Binding a helix and its neighbouring strands in a UPF0102 protein

How does a small protein cover an oily surface whose rim is charged? That is the problem posed by this site on the bacterial UPF0102 protein DMG65_21140. A leucine-rich stretch near the N terminus, several strand residues and a later helix present nonpolar side chains, with arginine, lysine and aspartate close by. Burying nonpolar surface is generally favorable, but taking water from a charge is costly unless a partner replaces it.

The target sequence is: MSGRFVQLTIRALDSLTALLPRRNPSPRHLRTGVRGEEEAYFYLRRQGYVIIARNYRTPHSRSELDIVAWDGDTLCFIEVKTRTSRSYRPAEMAVDFDKQCDLSRVARAFMRKIAGQPPIRFDVLSVYLEPGLPPDITLFENAFTMR

The starting design is a 94-residue minibinder: QEKNKSMTPAELRADGKEFQKEIRDGFNDGLTQTELKKILTYRIFLLSESIEYWDDDPDYLSVFVDSRSKLKTVALALHAGKSDEEIKEALAAL

Predicted complex (target, then binder):
Amino acid sequence: MSGRFVQLTIRALDSLTALLPRRNPSPRHLRTGVRGEEEAYFYLRRQGYVIIARNYRTPHSRSELDIVAWDGDTLCFIEVKTRTSRSYRPAEMAVDFDKQCDLSRVARAFMRKIAGQPPIRFDVLSVYLEPGLPPDITLFENAFTMR
Amino acid sequence: QEKNKSMTPAELRADGKEFQKEIRDGFNDGLTQTELKKILTYRIFLLSESIEYWDDDPDYLSVFVDSRSKLKTVALALHAGKSDEEIKEALAAL
Repeated sequence: MSGRFVQLTIRALDSLTALLPRRNPSPRHLRTGVRGEEEAYFYLRRQGYVIIARNYRTPHSRSELDIVAWDGDTLCFIEVKTRTSRSYRPAEMAVDFDKQCDLSRVARAFMRKIAGQPPIRFDVLSVYLEPGLPPDITLFENAFTMR
Repeated sequence: QEKNKSMTPAELRADGKEFQKEIRDGFNDGLTQTELKKILTYRIFLLSESIEYWDDDPDYLSVFVDSRSKLKTVALALHAGKSDEEIKEALAAL
């Protein structure tokens, strides 16, 4: 990405973010691992994702979009799941149908706040943290489709 | 809740016009359509959030609505696959 792109991206944020309330992680996320979401954020940035929102929710929504980011020309809605063990079962990484519906509703609300109809994707980013070791991160692309 | 009014509506309009000049100059100087699309997605999202948050203050609200409307014109041209020359014309018309 060009240095001009980075400069203009920072510029796009600066004046408007001061006019908006701070968006803090929900209490639910505080219990499930703030470090896991921070590691996911840095991982995605290292992979060349352009993050445009974190912890996006609407009033009264039951779920939130953990990370909204560009992967090239695809707009990705990324669920961060912190693993409880080094190994995992596929069902542990699955997003249940009710949550898929909730996340789909929030994603549609997000889409109304931007222009155009980019291709979208729902992903799961698995994070395992062990003290003293690098994070073990796996991205599962296309974990489910819009409901 | 007390909102941050350190910038007046007139100052915010001037800031928005400066942003428009910056993206126009950037595109004329080699910023790609993909890069411009991503920058505009950021800005339009933040303007949409501002419209919701400031909906009780008509002077601030009008600034955000006007700014978003102008940038959406360019963003929609990008999503429609318009040529670089068409995008330059849209940026010049801001």

Every structure and binding effect here is computed, so each is a plausible estimate and none is a measurement.

The binder's second helix supplies most of the interface, running from target F5 and W70 at one end to target L20 and K113 at the other. Helix 1 lies beside target R11, and helix 3 reaches target L19 and the loop around target A115. Each step mutates the parent sequence, meaning the best design so far, and mutations always refer to the binder.

Step 1, I39->V + T41->W + Y42->M, sharply decreases predicted affinity. In the parent, these helix 2 residues cover a largely nonpolar surface: I39 meets target F5 and L8, T41 meets target W70 and I114, and Y42 meets target T9, L13 and I52. The variant cannot be placed reliably on the target. Tryptophan may be too large for the threonine's space, but the three effects cannot be separated.

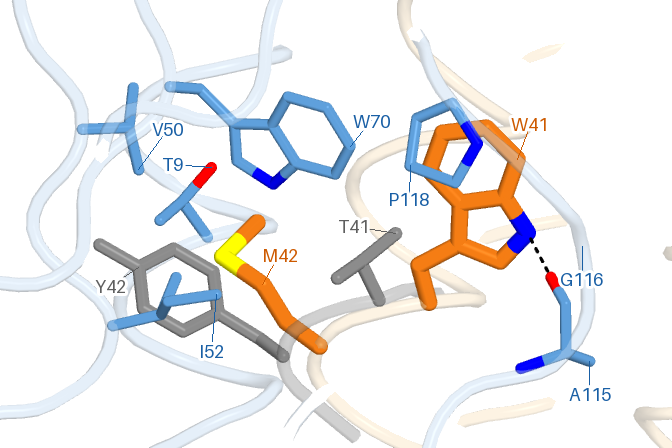
T41->W and Y42->M near target T9, I52 and W70, with old side chains in gray, new ones in orange and target residues in blue. Throughout, dashed lines are the polar contacts of just the one model drawn; some don't hold up in repeat predictions, and the text doesn't count them.

Step 2, K38->M + I39->V + E49->A, is expected to give a weaker binder. Methionine spreads over more of the target, including M1 and V50, but loses the lysine's hydrogen bond to the target G72 backbone. Valine keeps the isoleucine's partners. Further along helix 2, alanine gives up salt bridges to target R23 and K113. The lost polar interactions are a plausible cause, and the parent stays.

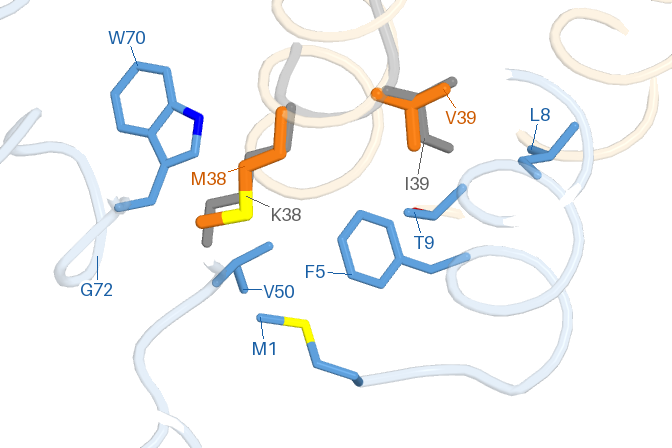
K38->M and I39->V beside target F5, L8, W70 and G72.

In step 3, R43->K leaves predicted binding essentially unchanged. Lysine keeps this helix 2 position's contacts with target A12 and L16, including the backbone hydrogen bond to A12, but drops the bond to target S15. Either side chain puts a positive charge near target R11, so any repulsion presumably persists. R43 is retained.

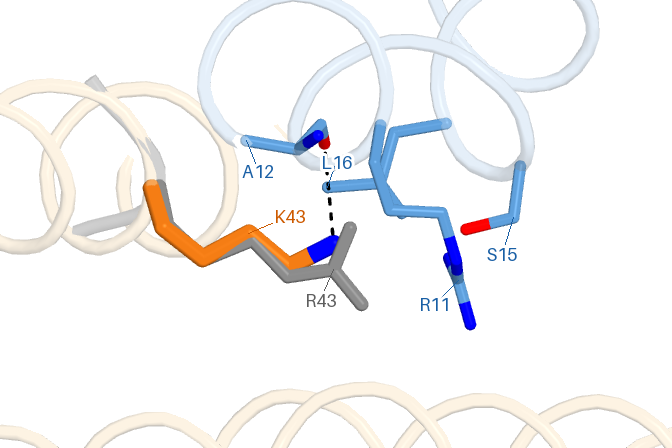
R43->K among target R11, A12, S15 and L16.

With F19->S in step 4, predicted affinity increases. The phenylalanine on helix 1 rests against target R11 and A12, whereas serine only grazes R11. Binder Y42 and L46 now reach target A12, while binder R43 loses its hydrogen bond there. Removing the ring may let the target helix settle differently, although the contacts give no clear reason for the gain. This variant becomes the parent sequence.

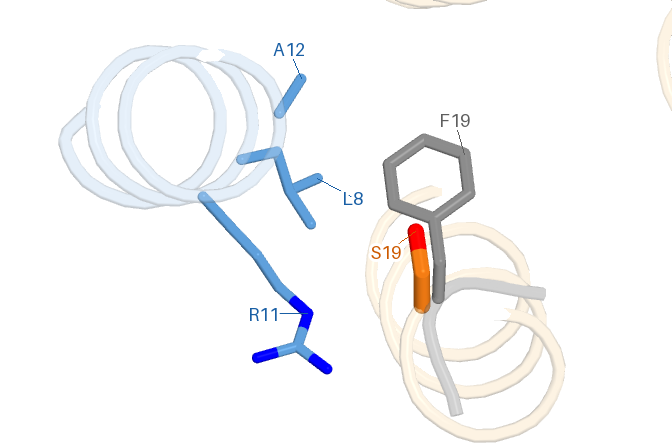
F19->S facing target L8, R11 and A12.

Step 5 makes K38->Q, and predicted affinity is higher again. Glutamine preserves the packing against target V50 and W70 and the hydrogen bond to the target G72 backbone, though contact with target F5 is lost. Nearby, binder T34 gains a hydrogen bond to target D73. A neutral amide may suit this spot because it can donate a hydrogen bond without bringing a charge against nonpolar side chains. Q38 is carried forward.

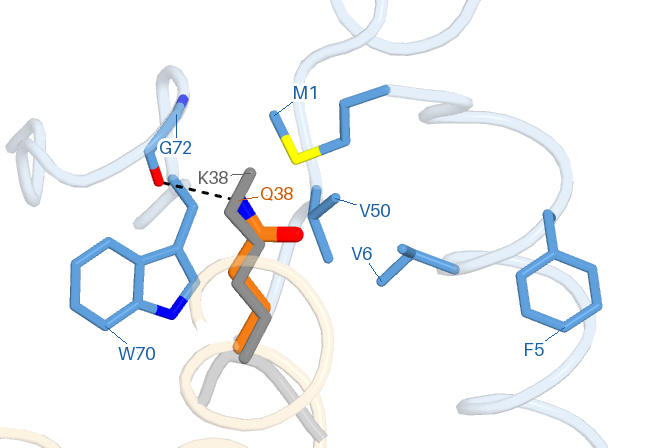
K38->Q with target F5, V50, W70 and G72.

Step 6, K37->H + F45->T + K72->R, greatly reduces predicted binding. In the parent, K37 lies against target W70 and pairs with target D73, F45 nestles among target A53, Y56, F110 and K113, and K72 on helix 3 just brushes target A115. No dependable complex emerges for the variant. Threonine cannot fill the space of a phenyl ring, which makes position 45 a likely contributor, though losing the K37 charge could also matter.

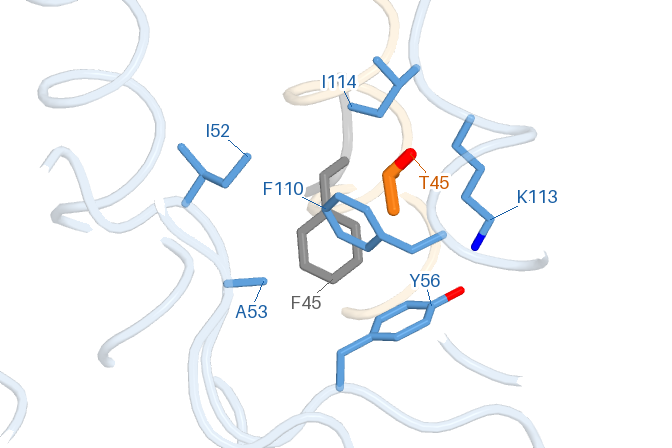
F45->T surrounded by target A53, Y56, F110 and K113.

After E22->Y in step 7, predicted affinity is about the same. In the current parent this helix 1 glutamate touches target L13, and the tyrosine instead touches target T9 and A12. The starting design's salt bridge from E22 to target R11 is already absent, so the mutation may simply trade one modest contact for another. It is not kept.

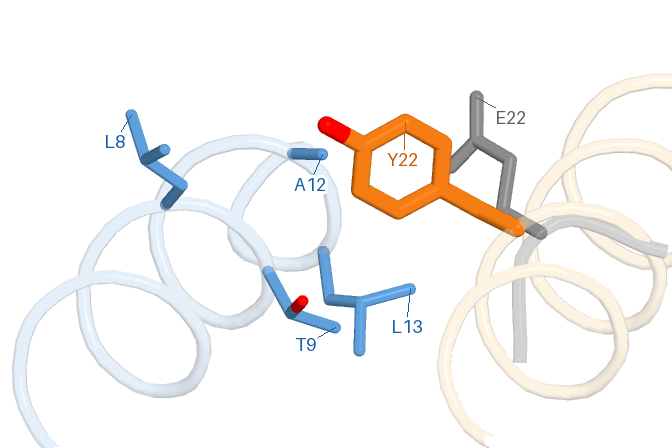
E22->Y alongside target T9, A12 and L13.

Step 8, I39->Y, also makes little difference to predicted binding. The isoleucine now only skims target V6, T9 and I10, and tyrosine makes firmer contact with T9. There appears to be room for a ring here but little reward for it, and I39 stays.

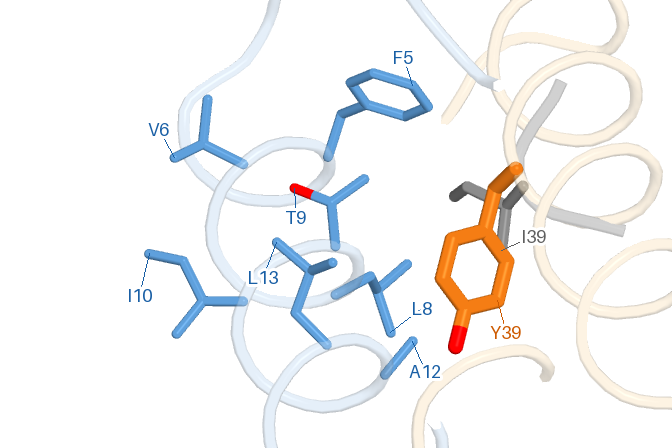
I39->Y next to target V6, T9 and I10.

Step 9 combines S19->V + F45->Y + H79->W, and predicted affinity holds steady. Neither serine nor valine at position 19 has a lasting target contact. Tyrosine keeps the partners of F45, suggesting that this pocket accepts either ring. On helix 3, tryptophan exchanges the histidine's hydrogen bond to the target A115 backbone for packing against target W70. Opposing effects could be cancelling, and the parent is unchanged.

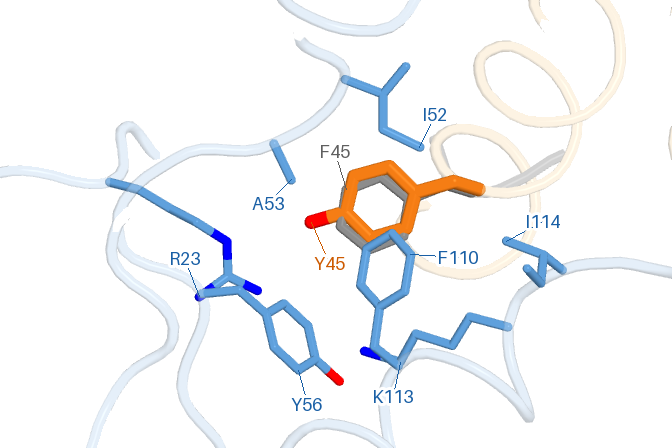
F45->Y amid target A53, Y56, F110 and K113.

With S48->D in step 10, predicted affinity is far lower. The serine on helix 2 sits against target K113 and hydrogen bonds to its backbone, while the aspartate variant has no trustworthy bound arrangement. A nearby lysine might seem to invite an acid, but aspartate is larger, costlier to strip of water and unable to donate a hydrogen bond as a hydroxyl does. Any of these could explain the loss.

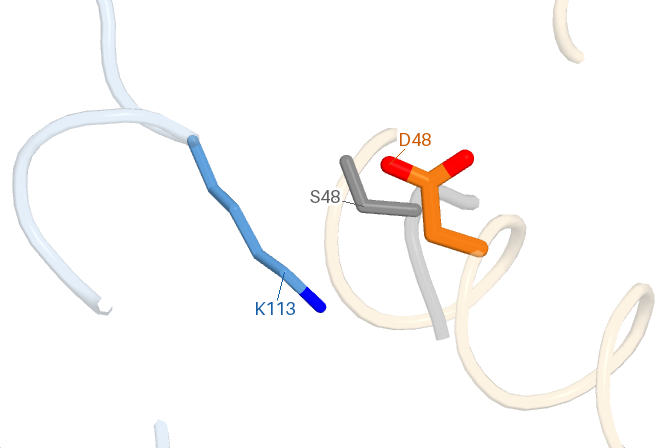
S48->D beside target K113.

Step 11, K72->L, is expected to produce a much weaker binder. The lysine has only glancing contact with target A115, and leucine finds no consistent partner. Yet the binder shifts on the target, and its T34 and H79 lose packing against target D73 and P118, respectively. The contacts at position 72 do not explain so large an effect. K72 remains.

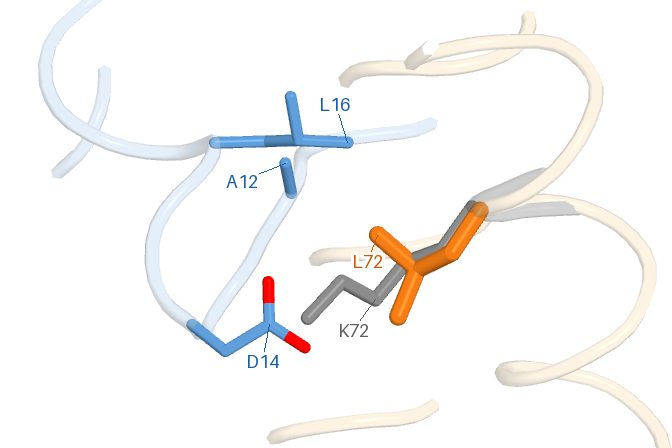
K72->L, with the old binder overlaid on the new pose and target A12, D14 and L16 drawn.

In step 12, L46->N leaves predicted affinity roughly where it was. The leucine on helix 2 lies against target L16 and T17, which asparagine scarcely reaches. Target L19 also loses contacts with binder W54 and F64 while gaining one with binder N4. The leucine seems to contribute less than its central location suggests, but the mutation is not adopted.

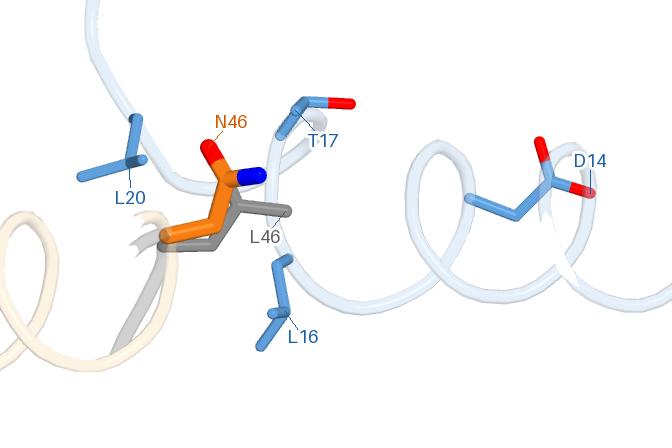
L46->N near target L16, T17 and L20.

Predicted binding is likewise unchanged by F64->N in step 13. The helix 3 ring covers target L16 and L19, whereas asparagine hardly meets L16. New contacts from binder M7 to target L19 and from binder R43 to target L13 may compensate. The parent keeps F64.

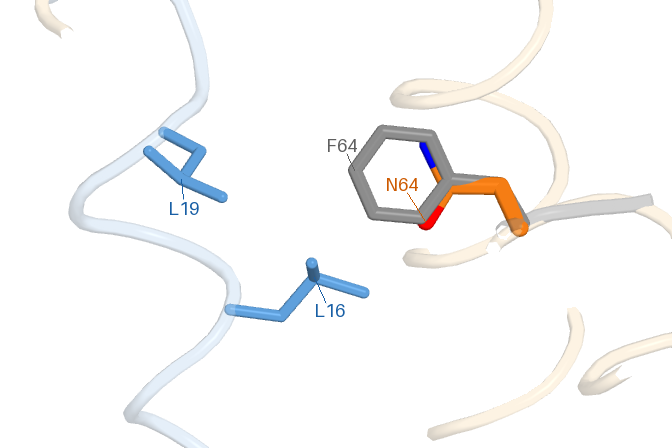
F64->N opposite target L16 and L19.

Step 14, E49->K, decreases predicted affinity steeply. The glutamate touches target L20 and forms salt bridges with target R23 and K113. With lysine, the binder's placement becomes uncertain. Reversing the charge probably turns attraction into repulsion, a reading consistent with the smaller loss in step 2, where alanine removed the charge alongside other mutations.

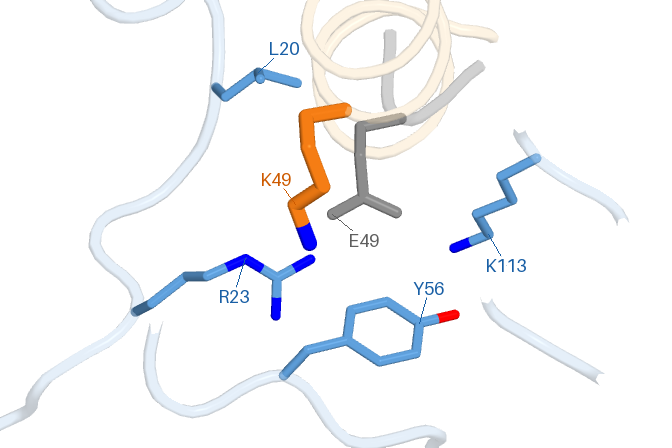
E49->K, with the variant overlaid on the earlier design's pose, near target L20, R23 and K113.

Step 15 makes S19->F + Y42->I + S50->L, and predicted binding is improved. Serine 19 has no stable partner, while the restored phenylalanine again meets target R11 and A12. Y42 lies against target I10, D14 and I52, and isoleucine keeps I52 while taking up target T9, A12 and L13. Where S50 barely reaches the target, leucine packs against its L16, L19 and L20. Binder D29 also gains a salt bridge to target R4.

A closer nonpolar match along helix 2 is a reasonable explanation, though no single mutation can be credited. Since removing F19 helped in step 4, its value may depend on its neighbours, or the other mutations may outweigh its cost. All three enter the parent sequence.

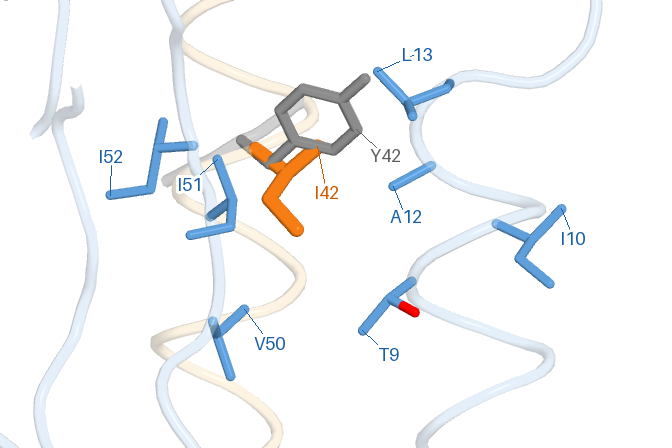
Y42->I among target T9, A12, L13 and I52.

In step 16, L46->A has no appreciable effect on predicted affinity. Leucine contacts target L13, L16 and L20, and alanine only brushes them. As with asparagine in step 12, this packing appears dispensable, perhaps because neighbouring binder residues still cover the patch. L46 is left in place.

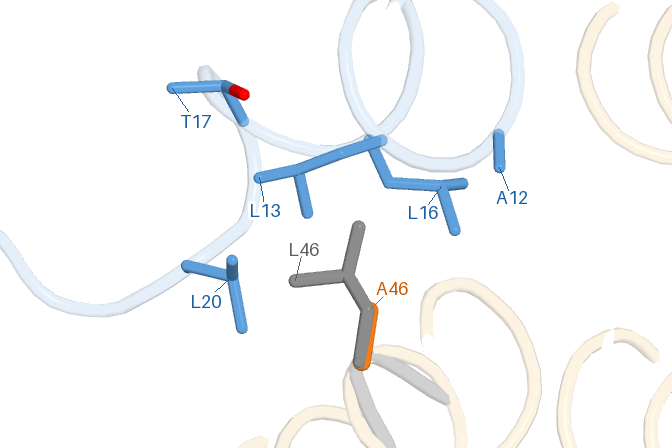
L46->A facing target L13, L16 and L20.

Step 17, E22->Y + K37->R + Q38->R, lowers predicted affinity. In this parent E22 again forms a salt bridge with target R11, which tyrosine gives up for a faint contact with target F5. R37 preserves the pairing with target D73. R38 keeps the hydrogen bond to target G72 but returns a positive charge to the surface of target V50 and W70. That charge may be costly, as step 5 suggests, and E22 now has a salt bridge to lose, unlike in step 7. Neither explanation is isolated here.

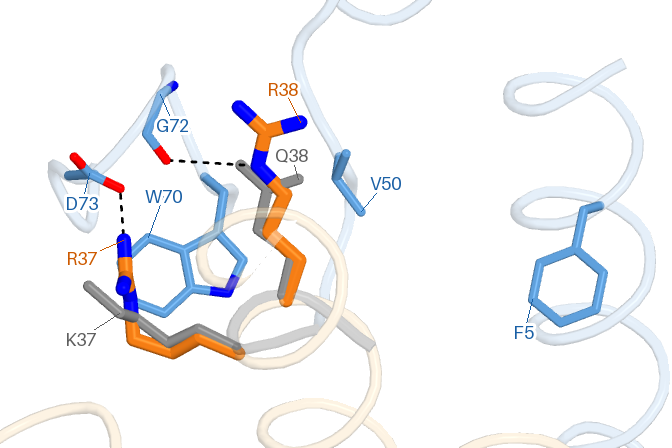
Q38->R and K37->R beside target V50, W70, G72 and D73.

The best design overall comes from step 15 and is expected to be a far stronger binder than the start. With position 19 back to phenylalanine, its net mutations are K38->Q + Y42->I + S50->L.

Its sequence is: QEKNKSMTPAELRADGKEFQKEIRDGFNDGLTQTELKQILTIRIFLLSELIEYWDDDPDYLSVFVDSRSKLKTVALALHAGKSDEEIKEALAAL

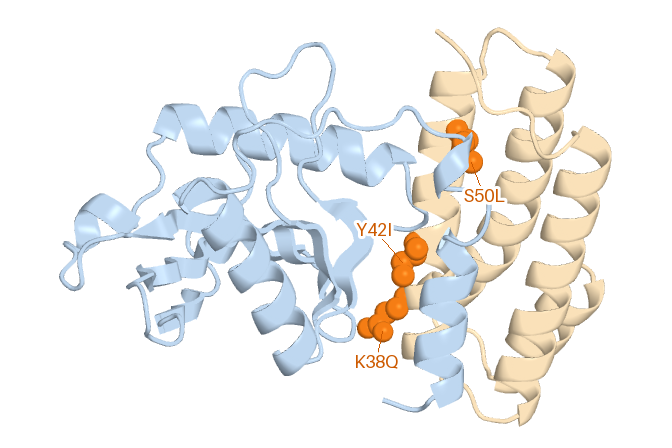
The whole final complex, with the target in pale blue, the binder in pale orange and side chains that differ from the start as orange spheres.

For this target, the predictions favor an interface carried by binder helix 2, with nonpolar side chains along the middle and matched polar groups around them. That means aliphatic I42 and L50 against the target's leucine-rich stretch, supported as a set with F19, and an aromatic ring at position 45 beside target Y56 and F110. They also favor a neutral hydrogen bond donor at 38 for the target G72 backbone, a small hydroxyl at 48 for the target K113 backbone, and an acid at 49 for that lysine's charge. An acid at 22 may help when it can reach target R11.

Binder positions 39, 46 and 64 appear more forgiving, and 43 accepts either arginine or lysine. The predictions argue against aspartate at 48, lysine at 49 and leucine at 72, and suggest avoiding a positive charge at 38. More tentatively, because these came with other mutations, they disfavor a bulky residue at 41 and a small one at 45.